# Editing a minibinder against a thioredoxin-dependent peroxiredoxin

The target is a thioredoxin-dependent peroxiredoxin from Nitrososphaerota.

Target sequence: MEVGDICPDFSLPSTRGEFRLGTRLGKNRYIILYFYPKDNTPGCTSEACSFRDNMGVLTRCGAEVYGISTDDIKSHEKFAQKYNLTFPLLSDKNGEISRLFDAYNSLFKTAKRKTFIISPEGRIVKIIDGVKPDEHVKLAIEFLEREVQRST

Starting minibinder: GGEYMKKFIEEFDKFVEKNPKYAKLFHEFLAKNHPDLDTDMFDFDDEEDQKKLFEAIVDFYEKNPEKLKKLQ

All structures and binding effects described here are computed predictions, and none has been measured.

## E17R and F44I

The starting design is the first incumbent. Its E17, on helix 1, rests against target S106, and its loop residue F44 against target N105 and F108. Introduced together, E17R and F44I are a predicted setback for binding, and neither is kept. The variant cannot be placed reliably on the target. Either the reversed charge or the missing aromatic ring could be responsible.

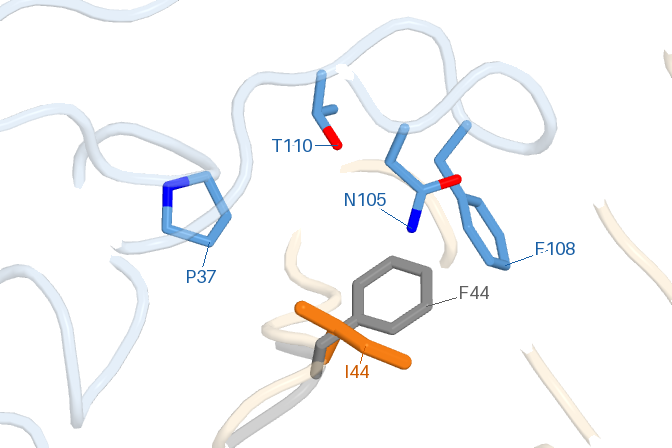
The F44I edit beside target P37, N105, F108 and T110, with the old side chain in gray, the new one in orange and target residues in blue. Throughout, dashed lines are the polar contacts of just the one model drawn; some don't hold up in repeat predictions, and the text doesn't count them.

## E17D and E47D

Both edits shorten an acidic side chain by one carbon. Binder E17 touches target S106, while E47, on helix 3, has no steady partner. With both in place, the binder is predicted to outbind the incumbent and replaces it.

D17 stays against target S106, adds a hydrogen bond to it and forms a salt bridge with target R99. D47 pairs with target K132, and binder M41 now meets target N40. The shorter acids probably hold their charges in better positions for these basic partners, though the share of each edit is unknown.

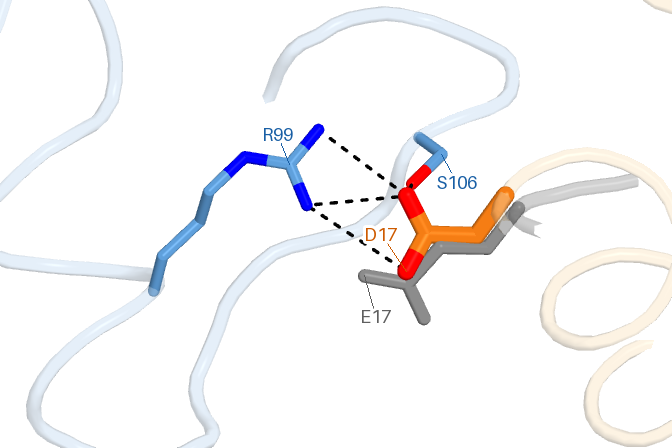
The E17D edit with target R99 and S106.

## D40E, F42I and F44L

These edits lie in the loop between binder helices 2 and 3. D40 grazes target K38, F42 leans on target F108, and F44 contacts target N105 and F108. For this variant, the computed strength of binding grows greatly, making it the incumbent.

E40 still only brushes target K38, I42 keeps the contact with target F108, and L44 retains just a light touch on target N105. Binder H27 gains a packing contact with target L107. Smaller aliphatic side chains may let the loop settle more comfortably, but the contacts alone do not explain so large a gain.

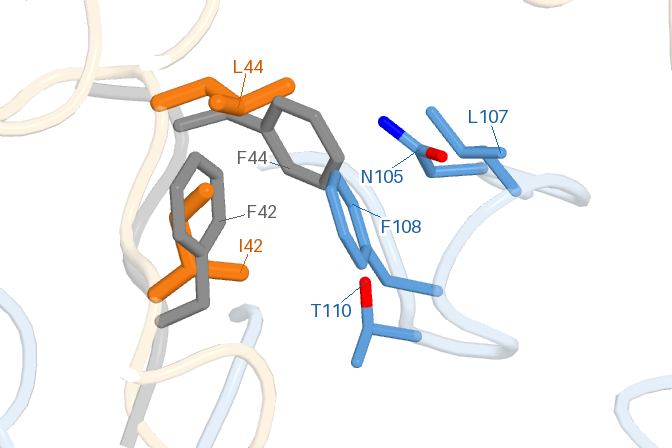
The F42I and F44L edits with target N105, L107, F108 and T110.

## D13W, V16S and F26V

On helix 1, binder D13 lies against target N105 and S106 and hydrogen bonds to the backbone of target S106 and L107. Nearby V16 and helix 2's F26 both touch target L107. The variant is expected to lose much of its affinity, so the incumbent stays. No dependable binding mode emerges. Tryptophan cannot accept hydrogen bonds as aspartate does, and the other two edits probably strip hydrophobic cover from target L107.

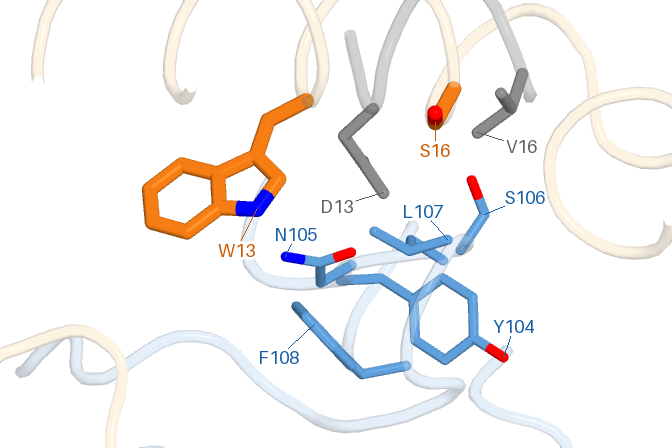
The D13W and V16S edits with target Y104 through F108.

## D13G, D17E and L53N

Binder D13 holds the target backbone at S106 and L107, D17 contacts target R99 and S106, and helix 3's L53 touches target F108. Against the incumbent, the variant loses heavily on predicted affinity and is dropped. Its bound position is uncertain. Glycine removes the hydrogen-bonding side chain and may loosen helix 1, while asparagine is probably a poor neighbor for target F108.

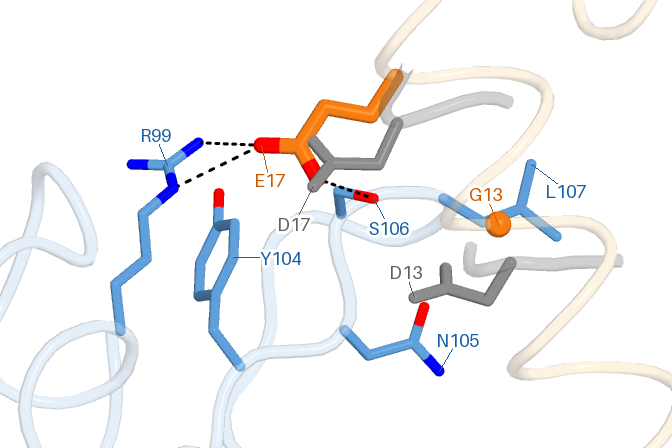
The D13G and D17E edits with target R99 and Y104 through L107.

## D17E and I42A

Binder D17 forms a salt bridge with target R99 and touches target S106, while I42 sits against target F108. This pair of edits is a large setback for modelled binding and is not carried forward.

E17 keeps both partners, and A42 still reaches target F108. Elsewhere, binder H27 loses its packing against target F108, and binder M41 leaves target N40 and T41. New packing of binder D13 with target L107 and of binder L44 with target F108 apparently does not compensate. Alanine may be too small to support the loop, or the longer acid may shift helix 1.

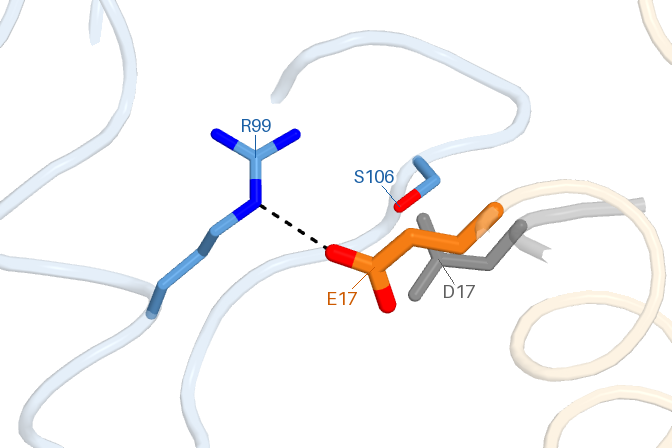
The D17E edit with target R99 and S106.

## M41W, L44V and L53F

Binder M41 lies across target N40 and T41, L44 skims target N105, and L53 meets target F108. With these edits in place, the binder is predicted to fall far short of the incumbent, which stands. There is no trustworthy complex to inspect, but two bulky rings may crowd places that suit more adaptable side chains.

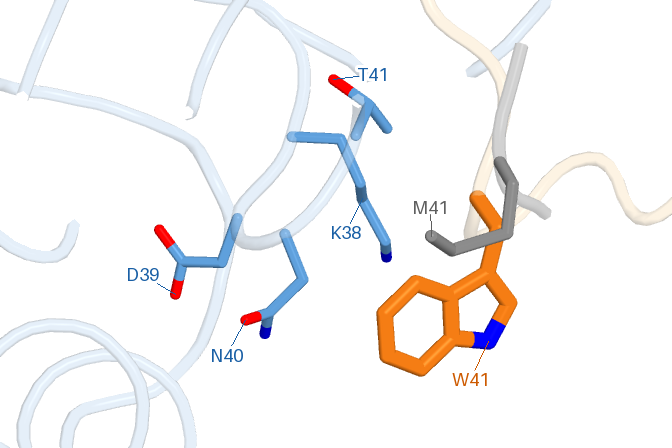
The M41W edit with target K38, D39, N40 and T41.

## V16F, M41I and D47E

In the incumbent, V16 touches target L107, M41 touches target N40 and T41, and D47 pairs with target K132. The variant's computed binding strength shrinks sharply, and it is set aside. Its contacts cannot be assigned. Phenylalanine may overfill the space beside target L107, and E47 restores a residue that had no steady partner in the starting design.

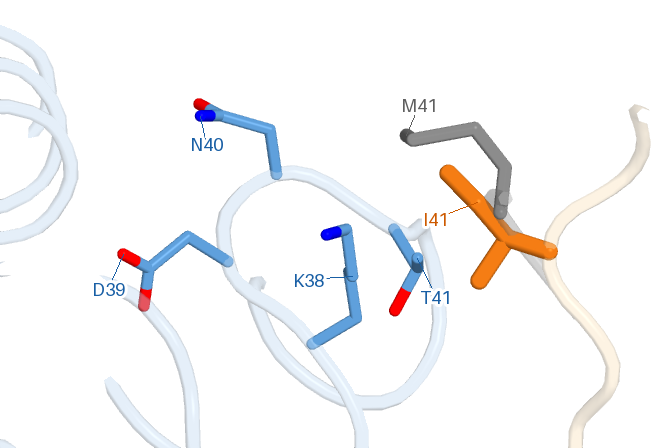
The M41I edit with target K38, D39, N40 and T41.

## D13A, F26L and L30S

Binder D13 hydrogen bonds to the target backbone, F26 covers target L107, and helix 2's L30 makes no lasting target contact. The variant is expected to lose a great deal of affinity and is discarded. It finds no well-defined place on the target. Alanine cannot replace the carboxylate's hydrogen bonds, and serine at position 30 may weaken the binder's own hydrophobic packing.

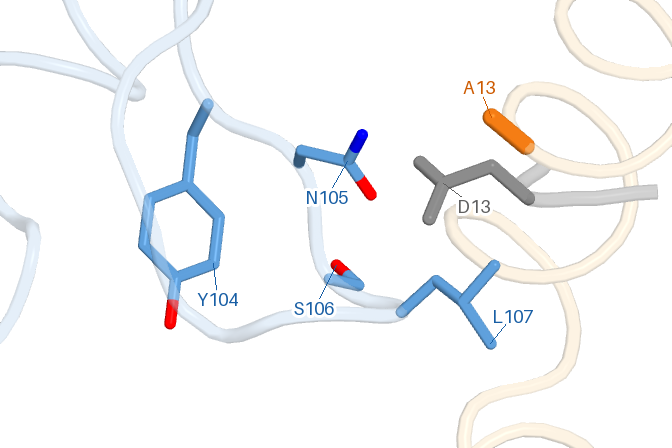
The D13A edit with target Y104 through L107.

## K6E, F26Y and D43F

Binder K6, on helix 1, only brushes target G130. F26 touches target L107, and loop residue D43 forms a salt bridge with target R113. The variant loses on predicted affinity by a wide margin, leaving the incumbent unchanged. With its placement unresolved, the loss of the acid facing target R113 is a plausible cause, although tyrosine's hydroxyl may also fit poorly beside target L107.

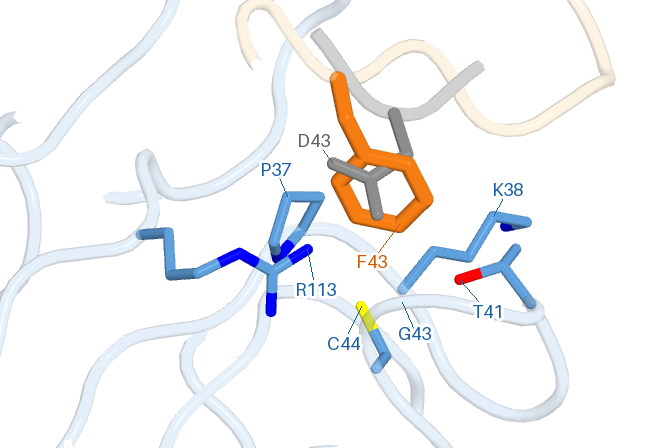
The D43F edit with target P37, K38, T41, G43, C44 and R113.

## M41N, D45Y and L53F

Binder M41 contacts target N40 and T41, and L53 contacts target F108. Loop residue D45 rests against target R113 and P133, forming a salt bridge with the arginine. Together the edits are a major setback for predicted binding, and none is kept. The complex is too uncertain to interpret. Tyrosine removes a charge that probably helps hold target R113, and F53 may again be too bulky.

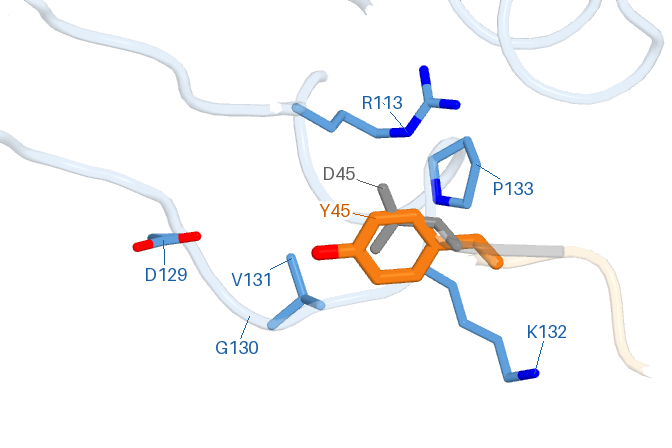
The D45Y edit with target R113 and D129 through P133.

## K6R, L37I and L53I

Binder K6 grazes target G130, loop residue L37 no longer has a steady target contact, and L53 touches target F108. With these edits, the binder is predicted to outbind the incumbent, and all three are carried forward.

I53 still meets target F108, while R6 and I37 have no steady partners. Binder L44 gains contact with target F108, but binder H27 stops packing against target L107 and binder M41 leaves target N40. A subtle repacking around target F108 may help, though this mixed exchange gives no clear explanation.

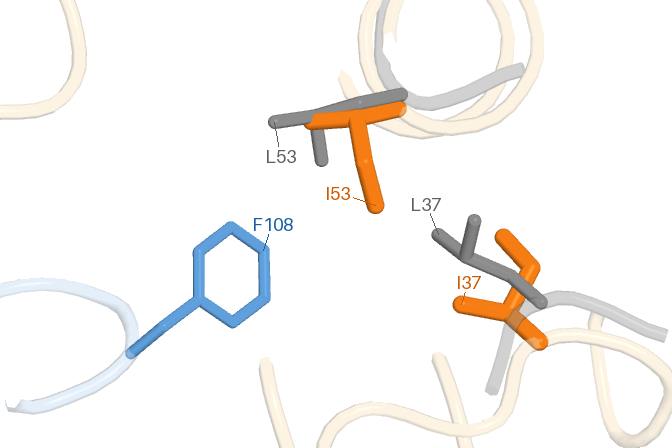
The L53I and L37I edits with target F108.

## D17F, H27F and E40Q

Binder D17 pairs with target R99 and hydrogen bonds to target S106. H27, on helix 2, hydrogen bonds to the backbone of target L107 and touches target F108, while E40 skims target K38. For this variant, modelled binding strength shrinks, so the incumbent remains.

F17 lies against target S106, F27 against target L107 and F108, and Q40 still grazes target K38. The rings preserve packing but give up the salt bridge and hydrogen bonds, which suggests that polar groups earn their place at positions 17 and 27.

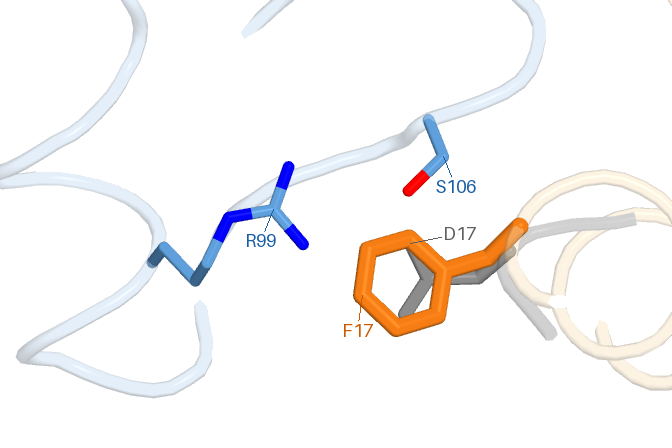
The D17F edit with target R99 and S106.

## D17S, I42L and D43S

Binder D17 and D43 form salt bridges with target R99 and R113 respectively, and I42 touches target F108. The variant is expected to lose affinity steeply and is not adopted. No reliable bound arrangement appears. Neutralizing the partners of two target arginines seems a likelier cause than the leucine, although the edits are not separated.

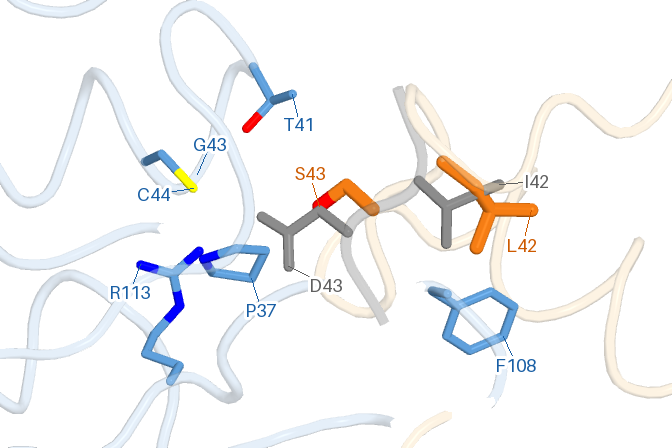
The D43S and I42L edits with target P37, T41, G43, C44, F108 and R113.

## D13H, V16M and D45S

Binder D13 holds the backbone of target S106 and L107, V16 touches target L107, and D45 pairs with target R113. Against the incumbent, the variant loses badly on computed affinity and is dropped. Where it would sit is unclear. Removing both acids probably weakens two separate polar anchors at once.

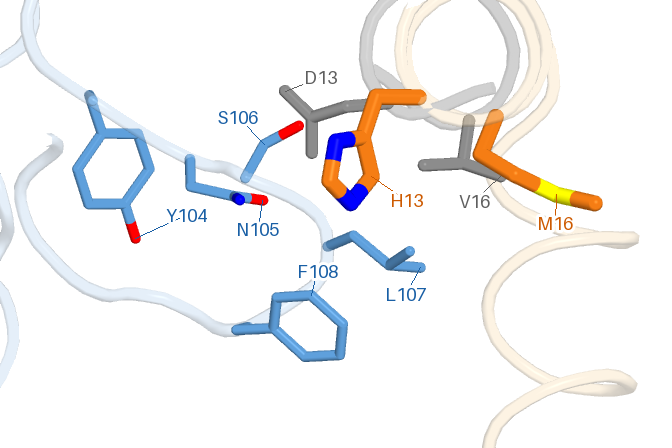
The D13H and V16M edits with target Y104 through F108.

## D13L, D47E and I53Y

In the incumbent, D13 hydrogen bonds to the target backbone, D47 pairs with target K132, and I53 meets target F108. These edits are a severe setback for predicted binding, and the incumbent holds. The new contacts are unresolved. Leucine roughly shares aspartate's shape but cannot make its hydrogen bonds, and tyrosine may crowd target F108.

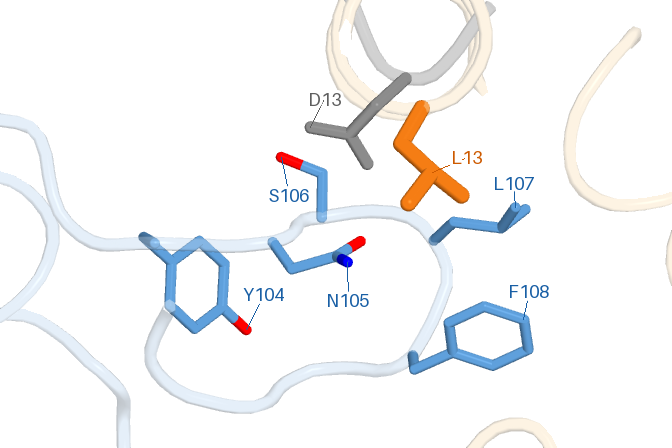
The D13L edit, with the variant laid onto the incumbent's pose, beside target Y104 through F108.

## L30V, H34Y and V58A

Binder L30 is on helix 2, H34 in the loop after it, and V58 on helix 3. None steadily contacts the target. With these edits in place, the binder is predicted to outbind the incumbent and takes its place. The new residues have no steady target partners either, so direct contacts do not explain the gain. They may adjust how the binder's helices and loop fit together.

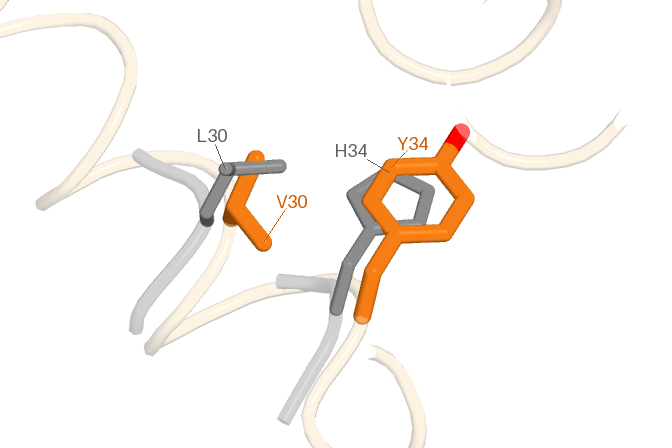
The L30V and H34Y edits, with no target residue near enough to draw.

## D43Q, D45L and D47S

Binder D43 and D45 both form salt bridges with target R113. D45 also makes a backbone hydrogen bond to target K132, the salt-bridge partner of D47. The variant's computed binding strength shrinks drastically, and the edits are rejected. It has no convincing position on the target, probably because this stretch loses the charges that complement target R113 and K132.

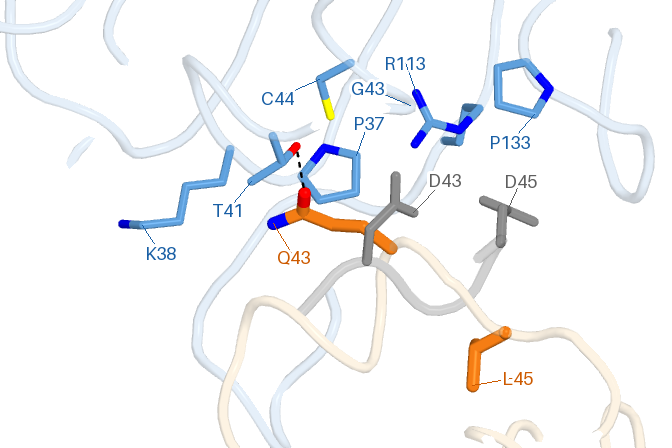
The D43Q and D45L edits with target P37, K38, T41, G43, C44, R113 and P133.

## The resulting design

The best design is the incumbent produced by L30V, H34Y and V58A, which also carries K6R, E17D, L37I, D40E, F42I, F44L, E47D and L53I. It is predicted to bind far better than the starting design, and its interface is modelled with confidence.

Final sequence: GGEYMRKFIEEFDKFVDKNPKYAKLFHEFVAKNYPDIDTEMIDLDDDEDQKKIFEAIADFYEKNPEKLKKLQ

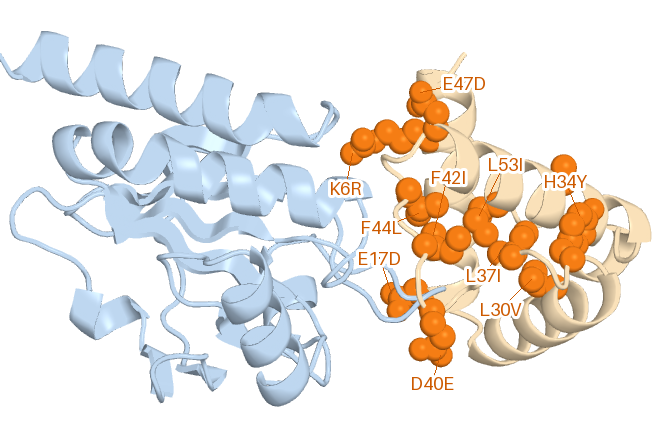
The whole final complex, with the target in pale blue, the binder in pale orange and side chains that differ from the start as orange spheres.

## What this target wants from a binder

The predictions favor hydrophobic cover for target L107 and F108, flanked by acidic side chains. Every variant combines edits, so preferences at single positions are inferences.

Binder F12, V16 and F26 surround target L107, while binder H27, T39, I42, L44 and I53 surround target F108. Medium-sized aliphatic residues are favored at 42, 44 and 53, and every variant with an aromatic or polar residue at 53 fares much worse. Binder M41, which ends up against target K38 and T41, is replaced only in variants with large predicted losses.

The favored polar anchors are binder D13 and H27 for the target backbone at S106 and L107, D17 for target R99, D43 and D45 for target R113, and D47 for target K132. The predictions argue against replacing D13, neutralizing these acids, lengthening 17 or 47 to glutamate, or trading hydrogen bonds for hydrophobic bulk. With those anchors intact, they leave room for gains from modest edits around and outside the interface.